# Side-chain requirements of a nanobody interface with a DUF600 family protein

## The starting design and its site

The starting design is a nanobody of 126 residues, modelled against a DUF600 family protein from Gimesia chilikensis. Residues are numbered sequentially along each chain, without an antibody numbering scheme.

Target: MDESEFQQRQGEIYNALASAVIGSLPEEWDVAQLRLGTAEVKDESISLSHELVNPKLDRGLVTAMPNDDVYEQTGRLQSLFREYGQLWLKATLEVSWDYDQEQWRFAMNYEYDSA

Starting nanobody: QVQLQESGGGLVQAGGSLRLSCAASERLSSRYVMGWFRQGPGKEREFAAAIFLGLNFTYYADSVKGRFTISRDNDKNTVYLQMNSLKPDDTAVYYCAATRIRGSIYYLIGGEYDYWGQGTQVTVSS

All three binding loops reach the target. In CDR1, R27 forms a salt bridge with target E102, S29 hydrogen-bonds to target E27, S30 meets target W97 and W104, and R31 engages the target loop from L25 to W29. In CDR2, G54 makes a backbone hydrogen bond with the target strand at W104, L55 lies against target S19, I22 and W104, and F57 rests on target N15. In CDR3, R100 pairs with target E27, I101 covers target S19 and G23, and S104 reaches target D69.

Every structure and every shift in binding described here comes from computation, and none has been checked by experiment. Each mutant is compared with the reference, the best design up to that point. All mutations are in the nanobody.

## CDR2 and CDR1 along the helix and strand

The first mutation, F57T in CDR2, is predicted to strengthen binding. Threonine keeps the contact that phenylalanine made with N15 on the target helix. Nearby, binder L55 gains contact with target A18 and binder N56 with target Q103, while binder R31 leaves target W104 and binder R100 loses its hydrogen bond to the target L25 backbone. A small polar side chain may suit this polar stretch of helix better than a ring does. The mutant becomes the reference.

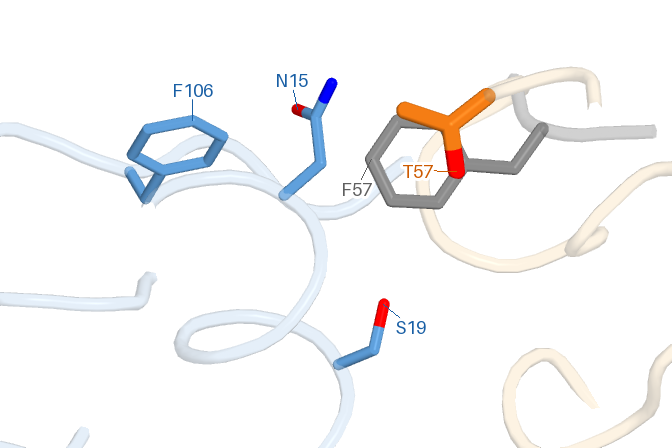
F57T with target N15, S19 and F106; in the close-ups the old side chain is gray, the new one orange and the target's residues blue. In every panel, a dashed line is a polar contact in that particular model; the text counts only contacts that most of the models share.

With N56P, one position earlier, predicted binding is weaker. Asparagine lies against Q103 on the target strand and hydrogen-bonds to it, whereas proline only grazes it. Binder R31 also loses a hydrogen bond to the target I22 backbone. Proline has no polar side-chain group and restricts the loop's backbone, and either property could contribute.

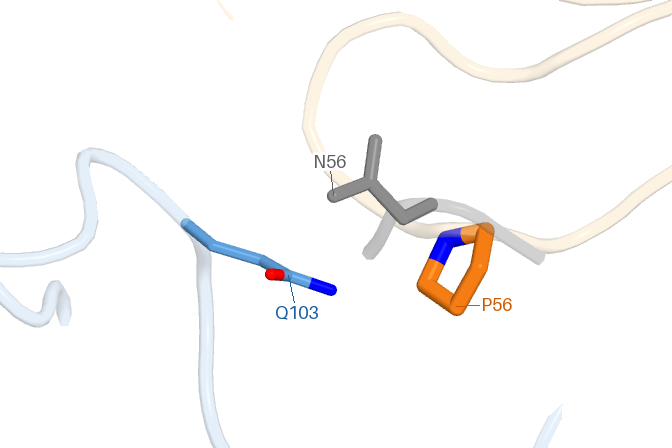
N56P beside target Q103.

R31I, in CDR1, is computed to be favorable. Arginine hydrogen-bonds to the backbone of target I22, L25 and P26, yet the isoleucine that replaces it makes no lasting contact. The nanobody shifts its pose: binder S29 now touches and hydrogen-bonds to target E102, and binder T57 hydrogen-bonds to target S19. In exchange, binder S30 loses its links to target W97 and W104, and binder N56 draws back from target Q103. The benefit therefore seems to come from the rearranged interface. The reference now carries F57T and R31I.

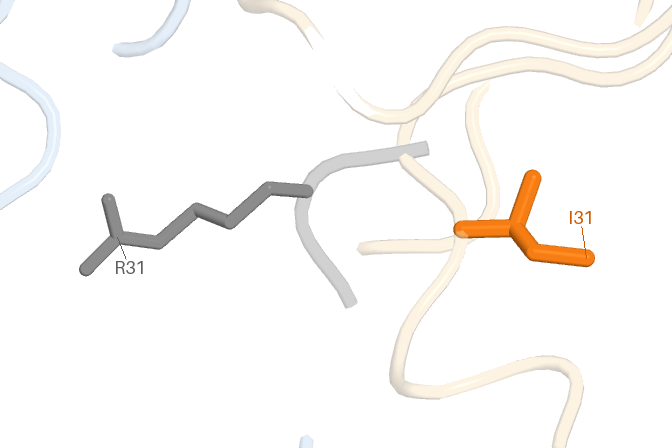
R31I, with the old binder laid onto the new pose and no target residue close enough to be drawn.

## CDR3 near target D69 and E27

Y106L leaves predicted binding essentially unchanged. Both tyrosine and leucine only brush target D69, so the ring and its hydroxyl appear to add little at this edge of the site. The reference keeps tyrosine.

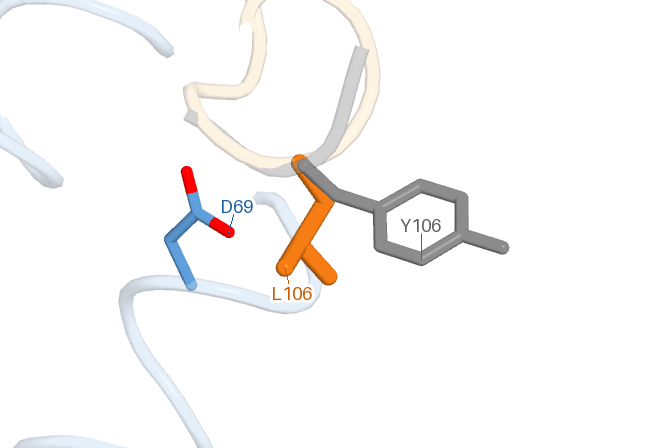
Y106L beside target D69.

For I101L, the modelled interaction gets much weaker. Either side chain has only marginal contact with target E27, and the mutant even gains a contact between binder I105 and target D69. The contacts do not explain the loss. One possibility is that isoleucine, which branches close to the backbone, helps to shape CDR3.

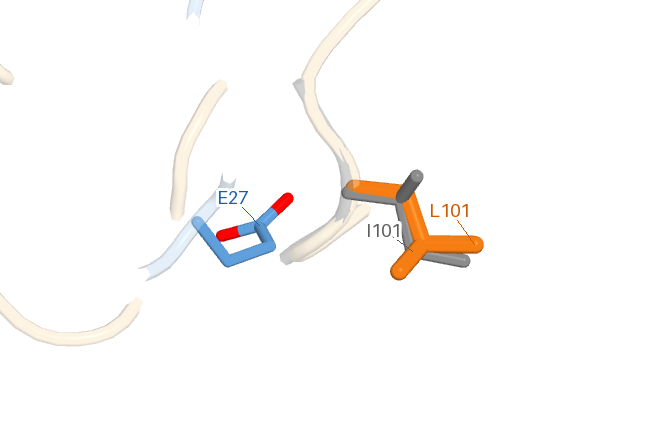
I101L beside target E27.

## Around the target's S19, I22 and W104

G54L, in CDR2, is predicted to weaken binding greatly. Glycine makes the backbone-to-backbone hydrogen bond with target W104, and with leucine the nanobody can no longer be placed reliably. Such a bond requires the two main chains to come close. A leucine side chain may obstruct that approach or disfavor a loop conformation open to glycine.

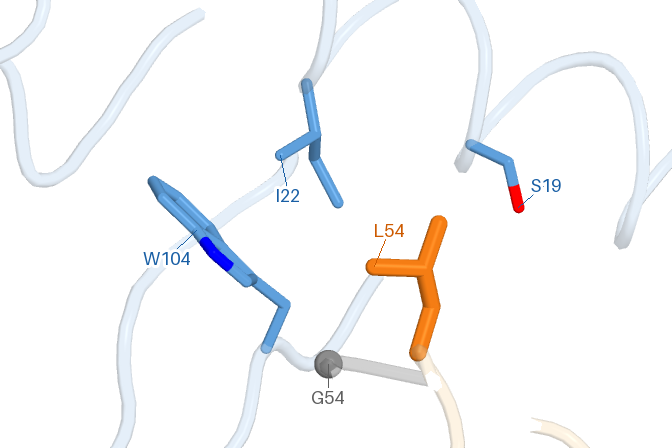
G54L with target S19, I22 and W104.

The CDR1 mutant Y32S is also predicted to bind far more weakly. Tyrosine makes only glancing contact with S19, I22 and G23 on the target helix, but the serine mutant has no dependable binding pose. Such light contacts hardly account for the change. The ring may fill space that supports the neighboring loops.

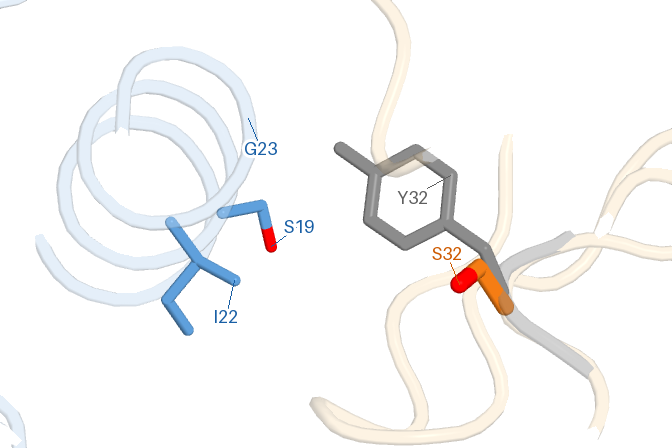
Y32S laid onto the earlier design's pose, with target S19, I22 and G23.

## The polar contacts on either side

S29T, in CDR1, makes no appreciable difference to predicted binding. Threonine still lies against target E102 but lacks the hydrogen bond that serine makes, and binder L55 loses contact with target S19. That hydrogen bond thus appears dispensable, at least when a similar small residue fills the position. Serine is retained.

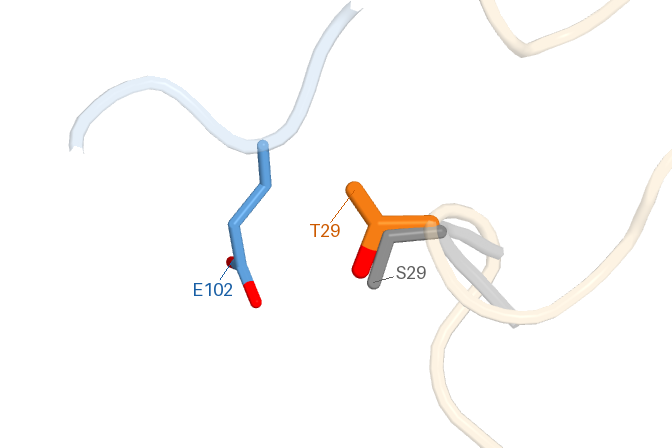
S29T beside target E102.

Back in CDR2, T57A is computed to be strongly unfavorable. Threonine hydrogen-bonds to target S19, while alanine has no hydroxyl and scarcely reaches it. Binder R102 also loses a hydrogen bond to the target E27 backbone. Small size alone is evidently insufficient at position 57, where the hydroxyl and some bulk may both help to seat the loop.

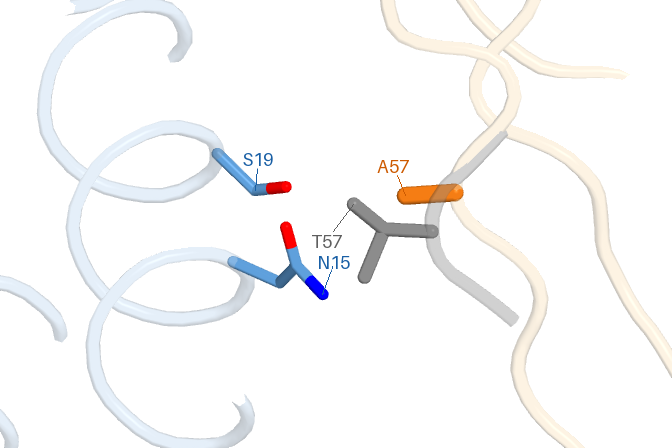
T57A with target N15 and S19.

## CDR3 against the target loop

R102W is predicted to weaken binding severely. In the reference, arginine lies against target G23 and E27, forms a salt bridge with E27, and hydrogen-bonds to the backbone of target P26, E27 and W29. Its own backbone bonds to E27 as well. With tryptophan, no trustworthy pose emerges. Arginine's flexible chain and charged, hydrogen-donating tip suit an acidic loop with exposed carbonyls, and a rigid, neutral ring probably cannot serve the same purpose.

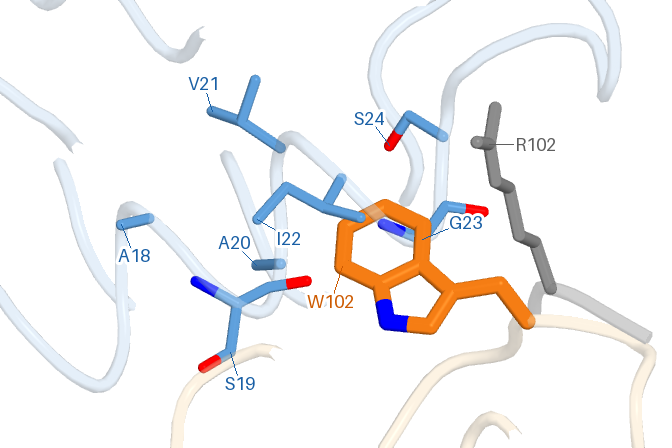
R102W laid onto the earlier design's pose, with target A18, S19, A20, V21, I22, G23 and S24.

At the next position, G103I makes the modelled interaction much weaker. Glycine lightly touches target G23 and N67, and isoleucine keeps only the slight contact with G23. Binder R102 meanwhile loses hydrogen bonds to the backbone of target E27 and W29. Glycine may permit the loop shape that holds this arginine in place.

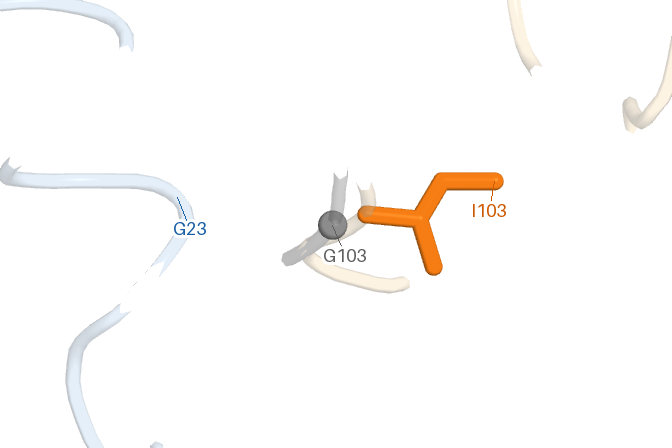
G103I beside target G23.

## CDR2 across the helix and strand

With F52N, predicted binding is far weaker. Phenylalanine lies across target S19 and I22, whereas asparagine makes only a faint contact with S19. Binder R102 again loses a hydrogen bond to the target E27 backbone. The shorter, polar side chain probably cannot supply the nonpolar cover that I22 favors.

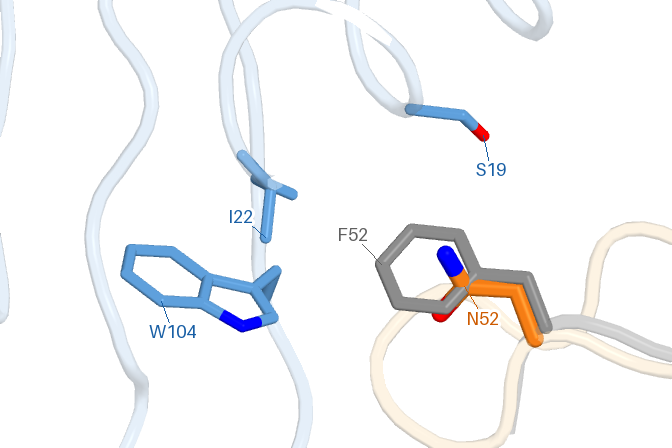
F52N with target S19, I22 and W104.

N56F is computed to be unfavorable. In the present reference asparagine only skims target Q103, and phenylalanine finds no consistent partner. Binder T57 gains contact with target S19 and a hydrogen bond to the target N15 backbone, but these do not compensate. The contacts leave the loss unexplained, although the results for proline and phenylalanine both fit a loop that prefers a small polar residue here.

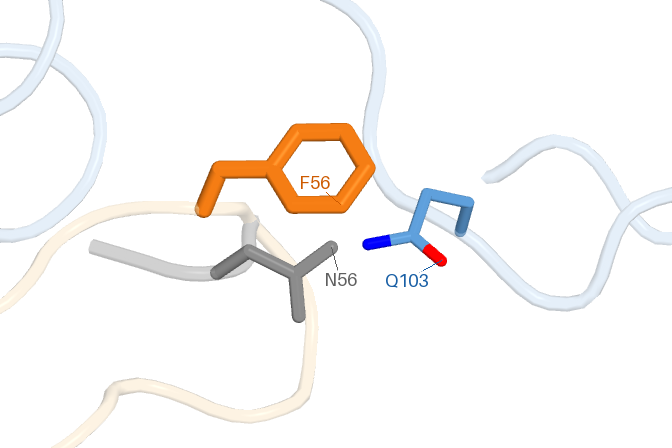
N56F beside target Q103.

The mutant T57I is predicted to bind more weakly. Isoleucine rests against target N15 but cannot make threonine's hydrogen bond to target S19. Its penalty is smaller than that of alanine, which suggests that branched bulk supplies part of what is needed and the hydroxyl adds to it.

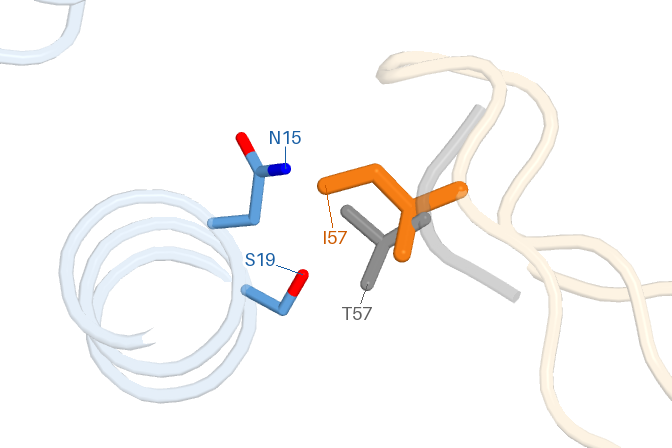
T57I with target N15 and S19.

## Near the target's acidic residues

In CDR3, R100Y is computed to be highly unfavorable. Arginine's salt bridge with target E27, present in the starting design, has dwindled to a slight contact in the reference, yet the tyrosine mutant cannot be positioned with confidence. Direct contacts offer little explanation. The positive charge may complement the acidic surface from a distance, or arginine may support the fold of CDR3.

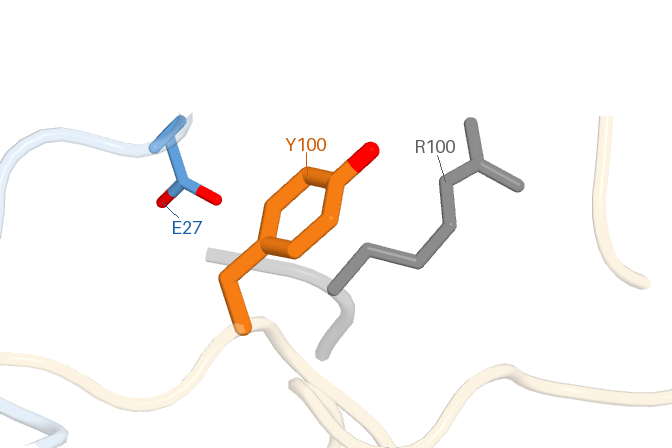
R100Y laid onto the earlier design's pose, with target E27.

R27K, in CDR1, is predicted to weaken binding sharply. Arginine forms a salt bridge with target E102, while lysine holds no stable contact despite having the same charge. The pose shifts, and binder R102 loses a hydrogen bond to the target E27 backbone. Arginine's longer reach and broad, planar tip are probably what allow it to engage this carboxylate.

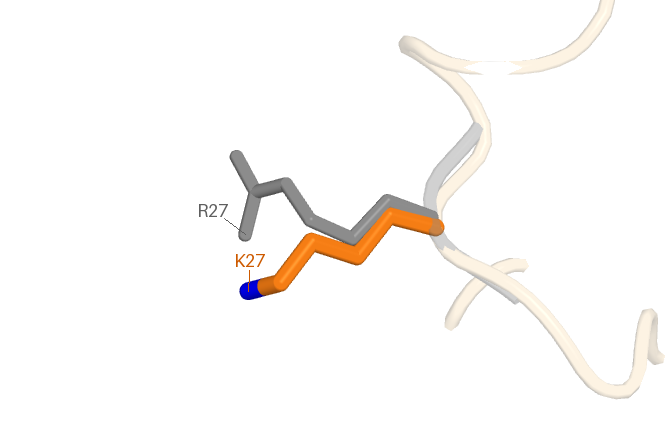
R27K, with the old binder laid onto the new pose and no target residue close enough to be drawn.

For S104R in CDR3, the modelled interaction gets far weaker. Serine hydrogen-bonds to target D69, and the arginine mutant has no reliable pose. Although arginine could in principle pair with aspartate, it is likely too large for a position this close to the target.

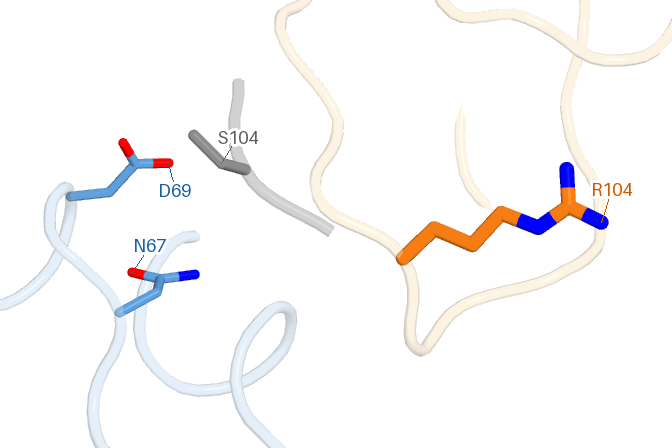
S104R laid onto the earlier design's pose, with target N67 and D69.

## The helix face beneath CDR2

With F52Y, predicted binding is weaker. Tyrosine keeps phenylalanine's contact with target S19 but loses the one with I22, and a new contact between binder I105 and target D69 does not make up for it. The added hydroxyl may displace the ring. The penalty is smaller than with asparagine, consistent with a site that favors an aromatic ring, preferably a wholly nonpolar one.

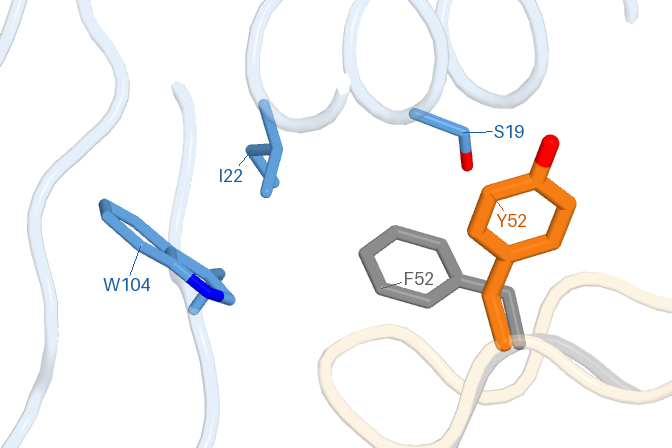
F52Y with target S19, I22 and W104.

## What the target asks of a binder

The best design overall carries F57T and R31I. It is predicted to bind much more tightly than the starting design, and its modelled interface is of moderate confidence.

Final nanobody: QVQLQESGGGLVQAGGSLRLSCAASERLSSIYVMGWFRQGPGKEREFAAAIFLGLNTTYYADSVKGRFTISRDNDKNTVYLQMNSLKPDDTAVYYCAATRIRGSIYYLIGGEYDYWGQGTQVTVSS

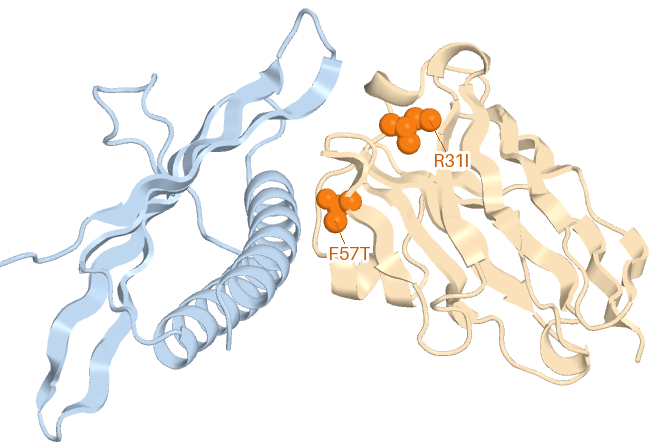
The whole final complex, with the target in pale blue, the binder in pale orange and the side chains that differ from the start as orange spheres.

On the target's helix and adjacent strand, the predictions favor nonpolar cover with a small hydrogen-bonding residue beside it. Binder F52 covers target S19 and I22, and binder T57 bonds to S19. Binder L55, which was not varied, lies against target A18, S19, I22, W104 and F106. The backbones of binder L53 and G54 bond to target Q103 and W104, with glycine preferred to leucine at 54.

At the acidic sites, the predictions favor binder R27 for target E102, binder R102 for the loop around target E27, and the small S104 for target D69, which the binder I105 backbone also engages. They further favor keeping binder Y32, N56, R100, I101 and G103, although these touch the target only lightly. Isoleucine is preferred to arginine at binder position 31, apparently through its effect on the pose, while positions 29 and 106 tolerate the substitutions tried.

The changes to avoid, by these predictions, are added bulk at binder positions 54, 103 and 104, added polarity at 52, loss of the hydroxyl at 57, and replacement of the arginines at 27, 100 and 102. Even conservative exchanges, such as lysine at 27 or leucine at 101, carry a large predicted cost.